# Optimising an antibody Fv against Prophage protein (Escherichia)

Target, Prophage protein from Escherichia: MTELTKEQLIEEAKLKIAIAKCHPNSEMARVEGELFKIALASLVAEPAGKLHEYKPVGYQRLVDELTMLVKQLAWQLRKAKPGCKLPDKAMDYLERNGLISVEDVLR

Starting antibody Fv, heavy chain (HC) and light chain (LC): VH: EVQLQQSGAELVRPGALVKLSCKASGFTLKYSDTHWVKQRPEQGLEWIGWINPKRGKIIYDPRFRGKASITADTSSNTAYLQLSSLTSEDAAVYYCATYYKRGSEIEEYWGQGTTLTVSA VL: DIQMTQSPSSLFASLGGKVTITCKASQDIVNWIAWFQHKPGKGPRLLIHYSDVLEPGIPSRFSGSGSGRDYSFSISNLEPEDIATYYCLQILYLRTFGGGTKLEIK

The two are predicted to dock like this:
């Protein structure tokens, strides 16, 4: 029911990291400690973009190219079938995921 | 009234680092997309990249990777452009631009520009 | 990367006249192109989006057209306030400005 606050999540992450340090021979504790270090860094990060998700080599190029393809298809479909809502859904997906800027949405 | 106020002119040495700012008033940067644009005399405009603070996404033109670092501080409602290893090629006017969605409308705001001079 | 070749680099025109500026993309950009006006001392201003869609508040004497790789931008009934540099911008794959066209009125 009640969601934990950001501050509560930060304190829990710090506790879990500390617990992991107390069990240096436990592989499970070590893995959990590393996961909570990542979570803590994410929770305290400001401004946006300080922490980037790990991405394979060439991943950003692939995302950019797929974004380009979706933009091409969405525009062409909108012009071919003006009442179709699929272009709007596609562009909204791109926008919600930060793959296009808001001015790129179809109007 | 809505505006983007950019930091003042900078005079820096080659090899140095500079951080330019773009402060928003009248709207919240967290929910906006902020772009950075470079203008050198006689060479027109170049798009550097953009940031979406809420989604945590930053996209750069490949020519500016390693040169430019775009950040935003939502608590101060300010976007930043950091330029490293400065050369004479970096001397330019730098603009920030923000696009803000209000319902179905997109509002466009531009800063006044910041002049960067790199002394030889 | 997508290159944008804008022509001409400068124009001289008369009040009340018409000018046309072109941009050619290095590949089909499927009308994902915008046109900007830039006056000294101010930030650029978006005029046209999606090749031919005027932004709110932009006079109808501004127009755009084109498809594929070839796009045009025109200003009719030129007024003194139209003195500026104009840029195309492709927005299909990242963003690339054209080289700009400086418009002066004789």
């Amino acid at each position: 029911m009640t969601e934990l606050t950001k501050e509560q999540l930060i304190e829990e992450a710090k506790l879990k990291i500390a617990i992991a340090k107390c069990h240096p021979n436990s592989e499970m504790a070590r893995v959990e400690g590393e996961l909570f270090k990542i979570a803590l860094a994410s929770l305290v990060a400001e401004p946006a973009g300080k922490l980037h998700e790990y991405k394979p080599v060439g991943y950003q190029r692939l995302v950019d190219e797929l974004t380009m393809l979706v933009k091409q298809l969405a525009w062409q479909l909108r012009k071919a079938k003006p009442g179709c809502k699929l272009p709007d859904k596609a562009m909204d997906y791109l926008e919600r995921n930060g793959l296009i800027s808001v001015e790129d949405v179809l109007r | 009234e809505v505006q983007l106020q950019q930091s003042g002119a900078e005079l820096v040495r080659p090899g140095a680092l500079v951080k330019l700012s773009c402060k928003a008033s009248g709207f919240t940067l967290k929910y906006s997309d902020t772009h950075w644009v470079k203008q050198r005399p006689e060479q027109g405009l170049e798009w550097i990249g953009w940031i979406n603070p809420k989604r945590g996404k930053i996209i750069y033109d490949p020519r500016f990777r390693g040169k430019a670092s775009i950040t935003a501080d939502t608590s101060s409602n300010t976007a930043y452009l950091q330029l490293s290893s400065l050369t004479s090629e970096d001397a330019a006017v730098y603009y920030c631009a923000t696009y803000y969605k209000r319902g179905s409308e997109i509002e466009e705001y531009w800063g006044q520009g910041t002049t960067l001079t790199v002394s030889a | 990367d997508i290159q944008m070749t804008q022509s001409p680099s400068s124009l001289f025109a008369s009040l009340g006249g018409k000018v046309t500026i072109t941009c050619k993309a290095s590949q089909d950009i499927v009308n994902w192109i915008a046109w900007f006006q830039h006056k000294p001392g101010k930030g650029p201003r978006l005029l046209i989006h999606y090749s031919d869609v005027l932004e709110p508040g932009i006079p109808s004497r501004f127009s755009g057209s084109g498809s594929g790789r070839d796009y045009s931008f025109s200003i009719s009934n030129l007024e003194p306030e139209d003195i500026a540099t104009y840029y195309c911008l492709q927005i299909l794959y990242l963003r690339t400005f054209g080289g700009g066209t400086k418009l002066e009125i004789k």

Every structure, contact and binding outcome on this page comes from a computer model's prediction; no assay has measured any of them. Residues are numbered sequentially along each chain, not by an antibody scheme.

## 1. LC D28G

The LC D28G edit is predicted to make binding no different. Position 28 sits in CDR-L1, at the edge of the modelled interface. In the starting design, D28 comes only marginally close to target Q72, and G28 is in much the same situation.

The edit removes a whole charged side chain, yet there is little contact to lose. That probably explains the flat result: a charge that meets no partner on the target contributes little. The starting design stays as the template, with D28 in place.

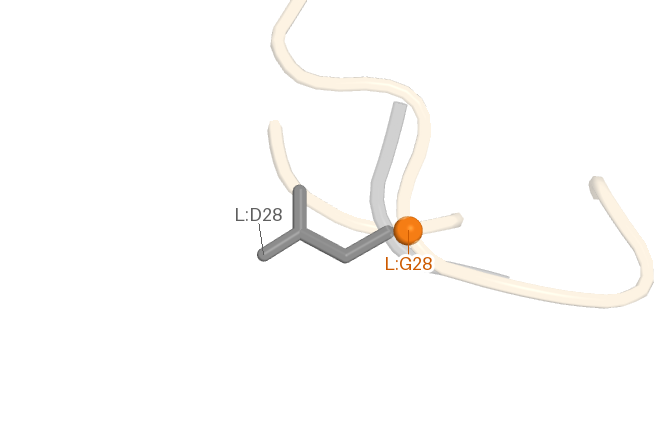
LC D28G in close-up, with the old side chain in gray and the new residue in orange; no target residue lies close enough to be drawn in blue. The close-ups each come from a single predicted structure, whose polar contacts are dashed; some don't hold up in repeat predictions, and the text doesn't count them.

## 2. HC Y99S with LC V30P

It is binding to the target that is assessed for the HC Y99S and LC V30P variant; the variant is predicted to bind less strongly than the template.

HC Y99, in CDR-H3, lays its ring against target E103. S99 is much smaller, but it still touches E103 and forms a hydrogen bond to it. LC V30, in CDR-L1, packs against target Q72, W75 and Q76, whereas P30 keeps only the Q72 contact. Elsewhere, HC H35 now packs on E103 and LC Y50 on W75.

The new hydrogen bond evidently does not make up for what is lost. A likely reason is reduced contact area, from the smaller serine, the lost V30 contacts, or both. The two edits came together, so the blame cannot be divided. The template is unchanged.

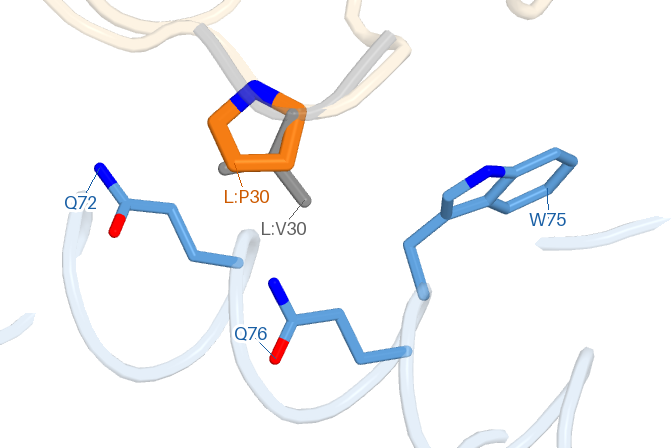
LC V30P in close-up, with target residues Q72, W75 and Q76.

## 3. HC D33N with LC I91T

In the HC D33N and LC I91T variant, the interaction with the target is predicted to be greatly strengthened.

HC D33, in CDR-H1, makes hydrogen bonds to target S101 and to the backbone of V102, and packs on both residues. It also sits close to target E103, which carries the same negative charge. N33 is nearly the same size and keeps all of those favourable contacts while shedding the charge.

LC I91, in CDR-L3, holds target K71 through a hydrogen bond from its own backbone. T91 keeps that bond, as a change of side chain can.

Not everything improves. HC R55 loses a hydrogen bond to the backbone of target R96, LC H49 loses one to the backbone of E103, and LC R95 now lies near the like-charged K71. LC Y50 gains packing on W75. Relief of the repulsion between D33 and E103 is the most natural explanation for the large gain, but I91T was never separated from it. Both edits enter the template.

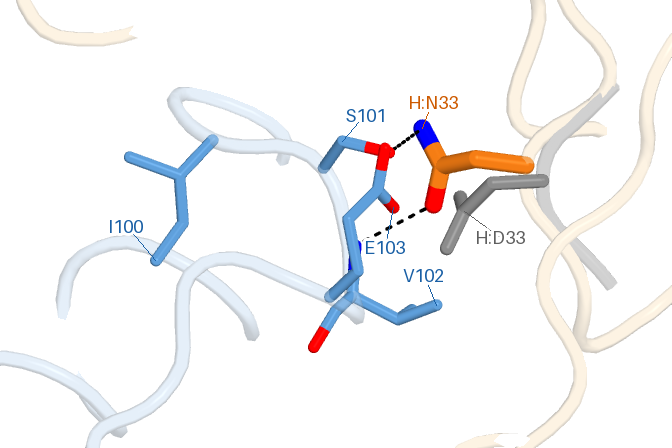
HC D33N in close-up, the old binder laid onto the new pose, with target residues I100, S101, V102 and E103.

## 4. HC I106K with LC Y93S

The HC I106K and LC Y93S variant's engagement with the target likely fades, and by a large margin.

In the template, HC I106 in CDR-H3 packs on target E103 and R107. LC Y93 in CDR-L3 hydrogen-bonds to target D64 and packs on D64 and M68. For the variant, the model does not settle on a trustworthy docked arrangement, so neither K106 nor S93 has contacts worth reading.

The chemistry offers a partial guess: K106 would bring a positive charge towards the positive R107, and S93 gives up a large aromatic ring. Which edit does more harm is unknown. Neither is carried forward.

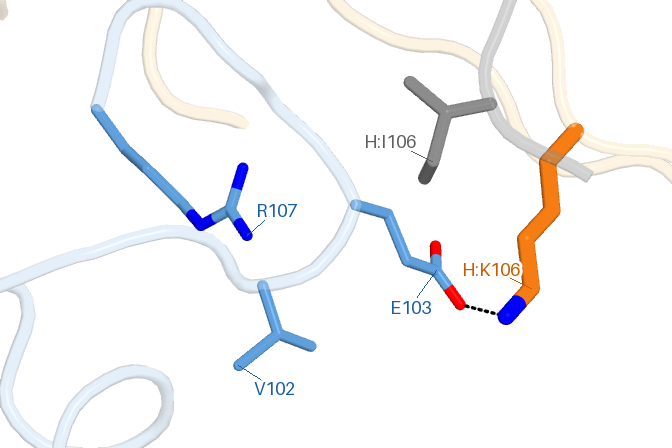
HC I106K in close-up, with target residues V102, E103 and R107.

## 5. HC R55Y with LC R95F

The grip of the HC R55Y and LC R95F variant on the target is predicted to be much looser than before.

Both positions carry arginines that meet acidic target residues. HC R55, in CDR-H2, forms a salt bridge with target E95, hydrogen-bonds to that residue's backbone, and packs on R96 and G98. LC R95, in CDR-L3, forms salt bridges with target E103 and D104, although it also lies near the like-charged K71.

Y55 and F95 are both uncharged, so neither can form a salt bridge. Losing positive charge opposite three acidic residues is a reasonable explanation, but again no dependable pose emerges to confirm it, and the edits are not separated. Both arginines stay in the template.

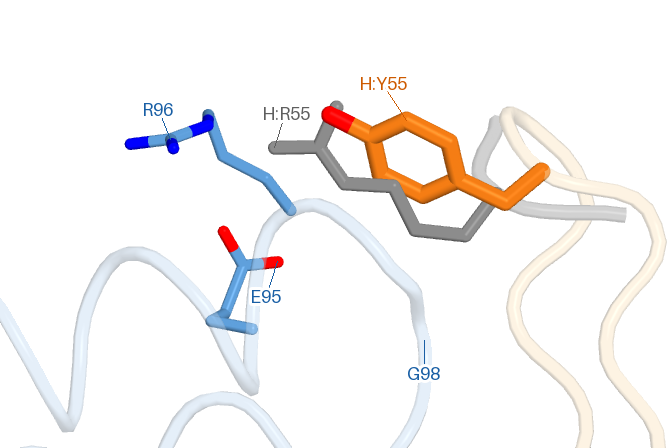
HC R55Y in close-up, the variant laid onto the earlier design's pose, with target residues E95, R96 and G98.

## 6. HC K57R

The HC K57R edit is predicted to make binding no different. HC K57, in CDR-H2, does little more than pack on target G98. R57 reaches further: it packs on G98 and L99 and hydrogen-bonds to the backbone of N97.

The neighbours shift as well. HC W50 gains a hydrogen bond to the backbone of G98, and HC N52 gains packing there. HC N33, however, exchanges its hydrogen bonds to S101 and the backbone of V102 for one to the backbone of I100, and stops packing on V102.

These gains and losses may simply cancel. Positive charge is retained at position 57 either way. The template keeps K57.

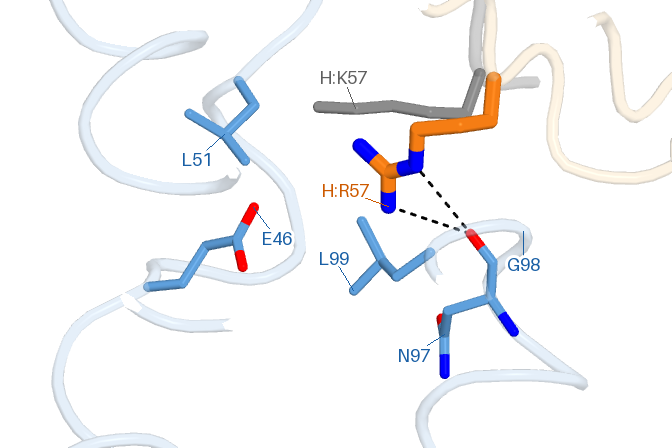
HC K57R in close-up, the old binder laid onto the new pose, with target residues E46, L51, N97, G98 and L99.

## 7. LC N31P

It is binding to the target that is assessed for the LC N31P variant; the variant is predicted to bind more strongly than the template.

LC N31 sits in CDR-L1 and packs on target W75. P31 packs on the same tryptophan. Next to it, LC V30 loses its packing on Q72 and Q76, so a simple tally of contacts does not account for the gain.

One possible reason is polarity: nonpolar proline may suit the large aromatic face of W75 better than polar asparagine. P31 joins the template.

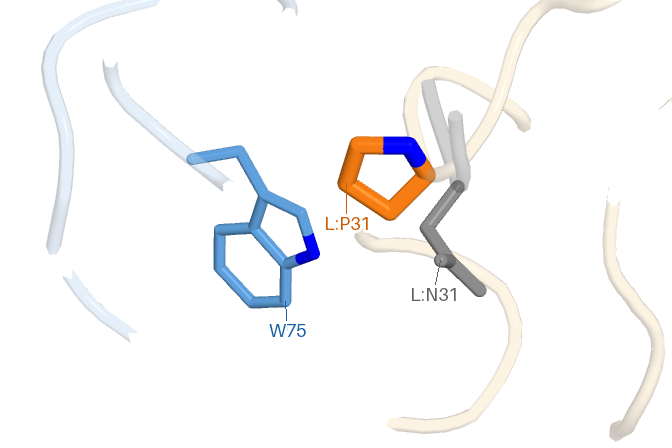
LC N31P in close-up, with target residue W75.

## 8. LC Y50F with LC Y93H

In the LC Y50F and LC Y93H variant, the interaction with the target is predicted to be preserved.

LC Y50, in CDR-L2, hydrogen-bonds to the backbone of target V105 and R107 and packs on L106 and R107. F50 has no hydroxyl, so those hydrogen bonds go; it packs on D104 and L106 instead. LC H93 loses Y93's hydrogen bond to D64 but still packs on D64 and M68, and adds E65. LC H49 no longer packs on R107.

Retained ring packing at both positions may be what holds binding steady. Since the edits were paired, one could also be masking the effect of the other. The template keeps both tyrosines.

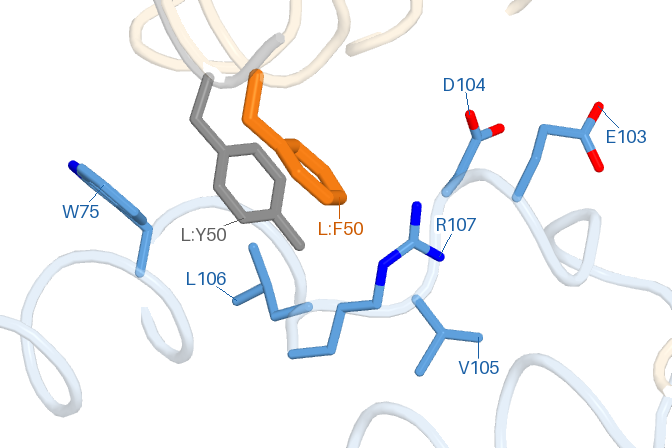
LC Y50F in close-up, with target residues W75, E103, D104, V105, L106 and R107.

## 9. HC Y99N with LC Y93K

The HC Y99N and LC Y93K variant's engagement with the target likely fades.

HC N99 still packs on target E103, as Y99 does, but with a smaller, non-aromatic side chain. LC K93 continues to pack on D64 and M68. It loses the hydrogen bond to D64 and gains a salt bridge with E65. Meanwhile HC H35 loses its hydrogen bond to E103, LC H49 loses its packing on R107, and HC R55 picks up a hydrogen bond to the backbone of R96.

The new salt bridge does not rescue the pair. Loss of two aromatic rings is a plausible cause, though the two positions cannot be told apart here. The template stands.

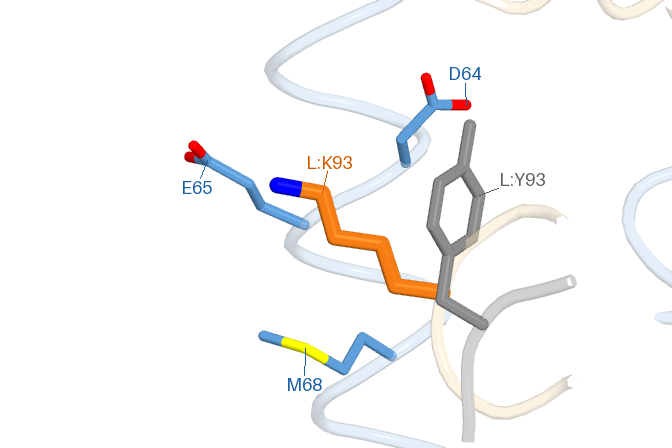
LC Y93K in close-up, with target residues D64, E65 and M68.

## 10. LC P31H

The LC P31H variant's grip on the target is predicted to be looser than before. H31 still packs on target W75, and LC V30 regains packing on Q72, so the listed contacts do not explain the loss.

Polarity again offers a tentative reason: histidine is aromatic but polar, and its ring does not match the benefit of nonpolar proline beside W75. P31 stays in the template.

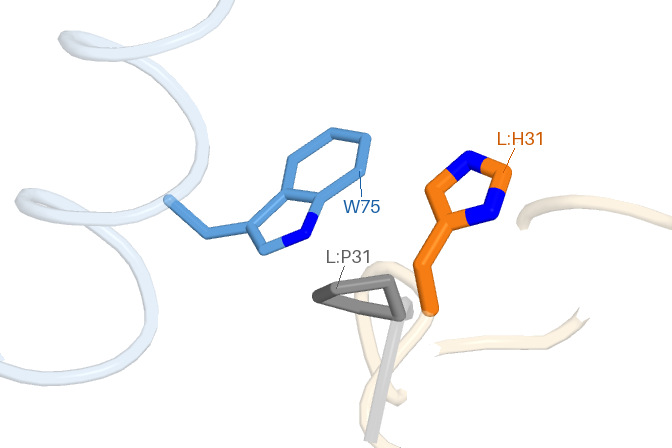
LC P31H in close-up, with target residue W75.

## 11. HC H35F with HC R55Y

The HC H35F and HC R55Y edits are predicted to make binding much weaker.

HC H35, in CDR-H1, hydrogen-bonds to target S101 and E103. F35 cannot do so, and keeps only a marginal approach to E103. Y55 does find a place on the target, with a hydrogen bond to the backbone of R96 and packing on R96 and N97, but the salt bridge to E95 is gone.

The variant therefore gives up polar and charged contacts at two places, which probably outweighs the tyrosine's new ones. The split between the two edits is unresolved. Neither is adopted.

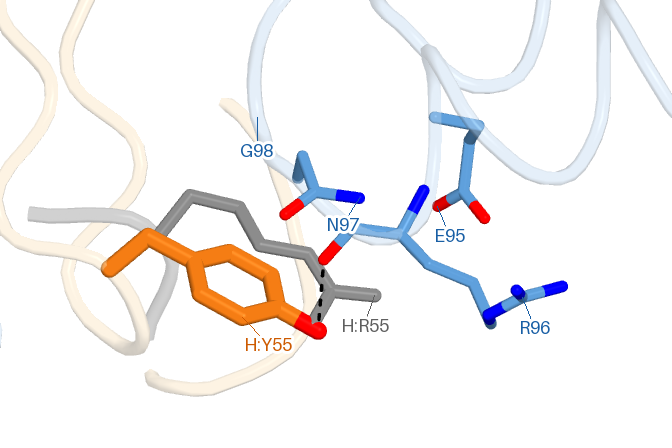
HC R55Y in close-up, the old binder laid onto the new pose, with target residues E95, R96, N97 and G98.

## 12. LC W32Y

It is binding to the target that is assessed for the LC W32Y variant; the variant is predicted to bind as strongly as the template.

LC W32, in CDR-L1, hydrogen-bonds to the backbone of target K71 and packs on K71, M91, D104 and L106. Y32 keeps the hydrogen bond and the K71 packing, and adds Q72, but no longer reaches M91, D104 or L106.

Tyrosine, like tryptophan, combines an aromatic ring with hydrogen-bonding ability, and that shared character may be enough here. The template retains W32.

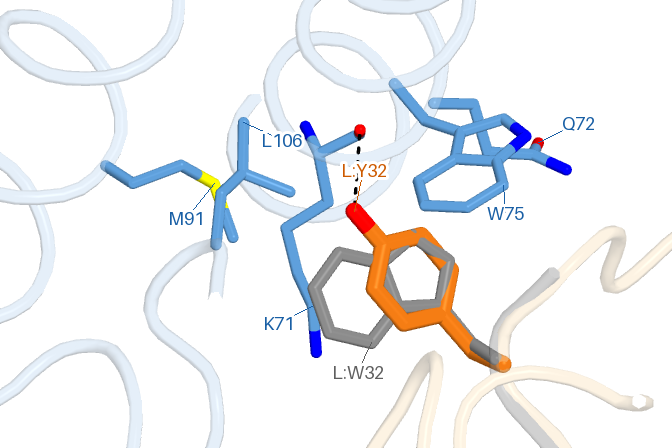
LC W32Y in close-up, the old binder laid onto the new pose, with target residues K71, Q72, W75, M91 and L106.

## 13. HC R55H with LC Y93E

In the HC R55H and LC Y93E variant, the interaction with the target is predicted to be weakened.

HC H55 keeps a single hydrogen bond, to the backbone of target R96, and loses the salt bridge to E95. LC E93 packs only on M68, without Y93's hydrogen bond to D64 or its packing there.

Charge gives a likely reason on both sides: a strong positive charge is lost opposite E95, and a negative one is added near D64. The shares remain unknown. The template is unchanged.

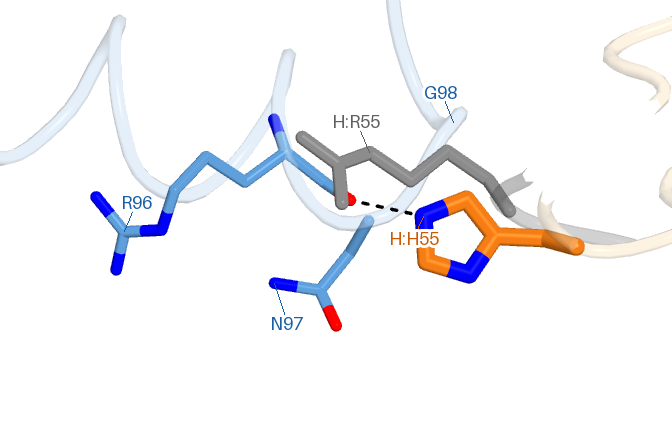
HC R55H in close-up, the old binder laid onto the new pose, with target residues R96, N97 and G98.

## 14. HC Y99F

The HC Y99F variant's engagement with the target likely remains steady. F99 packs on target E103 just as Y99 does. The only chemical difference is the hydroxyl, which makes no listed contact with the target, so its removal probably costs little. The template keeps Y99.

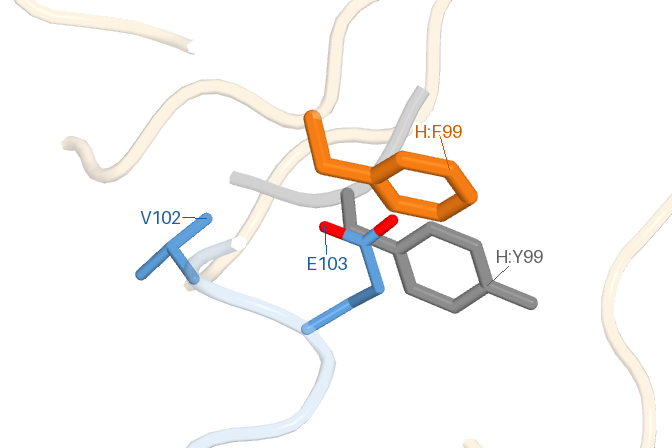
HC Y99F in close-up, with target residues V102 and E103.

## 15. HC N33F

The HC N33F variant's grip on the target is predicted to be looser than before. F33 packs more widely than N33, touching target G98, I100, S101 and V102. It cannot form N33's hydrogen bonds to S101 and the backbone of V102. HC R55 gains a hydrogen bond to the backbone of R96.

Extra packing seems not to repay the lost hydrogen bonds. N33 remains in the template.

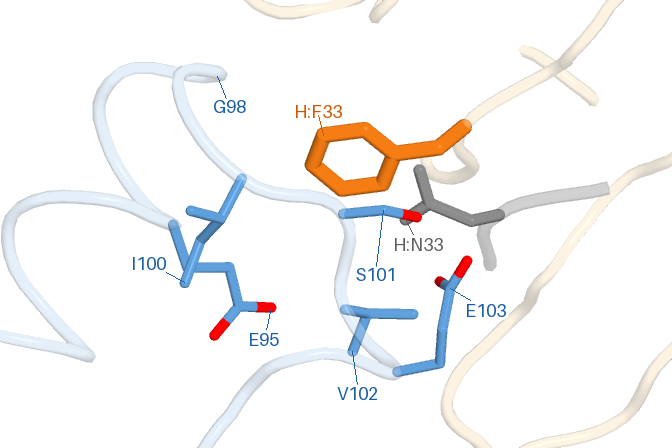
HC N33F in close-up, with target residues E95, G98, I100, S101, V102 and E103.

## 16. HC H35F with HC R55Q

The HC H35F and HC R55Q edits are predicted to make binding weaker. F35 again loses the hydrogen bonds to target S101 and E103. Q55 hydrogen-bonds to the backbone of R96 and packs on R96 and N97, but, being uncharged, forms no salt bridge with E95.

As with the earlier H35F pair, lost polar and charged contacts are the probable cause, and the two edits remain tangled. The template is kept.

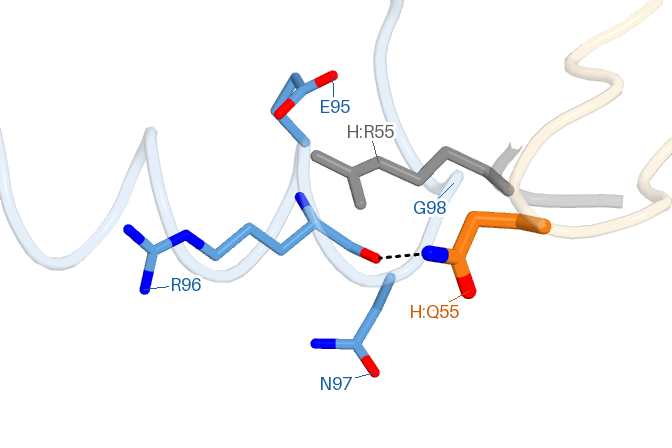
HC R55Q in close-up, with target residues E95, R96, N97 and G98.

## 17. LC V30F with LC W32P

It is binding to the target that is assessed for the LC V30F and LC W32P variant; the variant is predicted to bind less strongly than the template.

In the template, LC V30 holds target Q72 by a hydrogen bond from its own backbone. F30 loses it and only grazes Q72 and Q76. P32 makes no steady contact with the target, so W32's hydrogen bond to the backbone of K71 and its packing all vanish.

Proline has neither an aromatic ring nor a side chain able to hydrogen-bond, which may explain much of the loss, though V30F could contribute. Neither edit is kept.

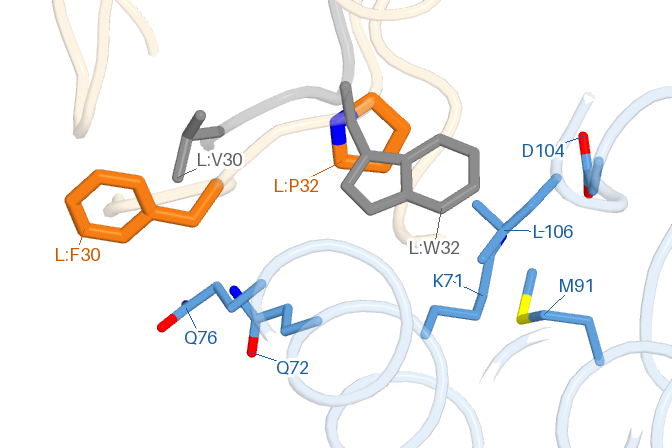
LC W32P and LC V30F in close-up, with target residues K71, Q72, Q76, M91, D104 and L106.

## The best design

The best design is the template as it has stood since LC N31P: the starting antibody with HC D33N, LC I91T and LC N31P. It is predicted to bind far more strongly than the start.

Final design, HC and LC: VH: EVQLQQSGAELVRPGALVKLSCKASGFTLKYSNTHWVKQRPEQGLEWIGWINPKRGKIIYDPRFRGKASITADTSSNTAYLQLSSLTSEDAAVYYCATYYKRGSEIEEYWGQGTTLTVSA VL: DIQMTQSPSSLFASLGGKVTITCKASQDIVPWIAWFQHKPGKGPRLLIHYSDVLEPGIPSRFSGSGSGRDYSFSISNLEPEDIATYYCLQTLYLRTFGGGTKLEIK

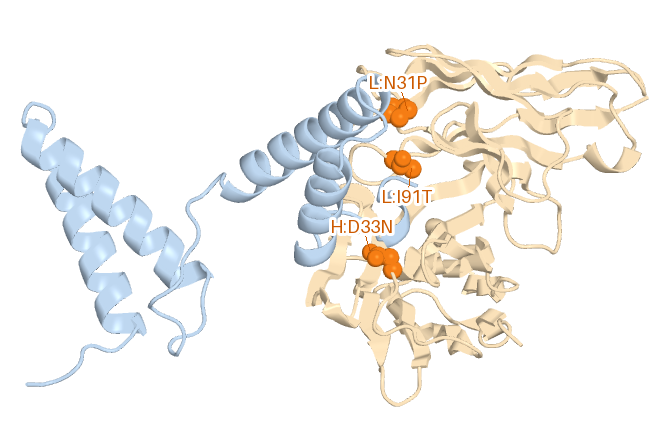
The whole final complex, with the target in pale blue, the binder in pale orange, and the side chains that differ from the start as orange spheres.

## What this target wants from a binder

The predictions favor a binder that answers the target's acidic residues with positive charge or neutral hydrogen-bonding groups. Opposite E95, HC R55 looks valuable: tyrosine, histidine and glutamine all did worse there, though always alongside another edit. LC R95, facing E103 and D104, appears similar, on the evidence of one paired trial.

Near S101, V102 and E103, HC position 33 favors a small, neutral side chain that can hydrogen-bond. Asparagine fits; phenylalanine alone was worse, and aspartate was worse in a paired comparison. HC H35 probably helps through its own hydrogen bonds, but its replacement was never tested alone.

HC position 99 favors an aromatic ring against E103, with or without the hydroxyl. The smaller serine and asparagine appeared only in losing pairs.

On the light chain, position 31 favors proline beside W75 over asparagine or histidine. Position 32 accepts tryptophan or tyrosine, both of which hydrogen-bond to the backbone of K71; proline there is best avoided, with some doubt because it was paired. At position 93, near D64 and M68, an aromatic ring seems the safer choice: histidine was tolerated in a pair, while serine, lysine and glutamate all sat in losing ones.

The things to avoid are negative charge near E103 or D64, loss of the arginines facing acidic residues, and trading hydrogen bonds for bulk at HC position 33. LC position 28 and the choice between lysine and arginine at HC position 57 appear to matter little.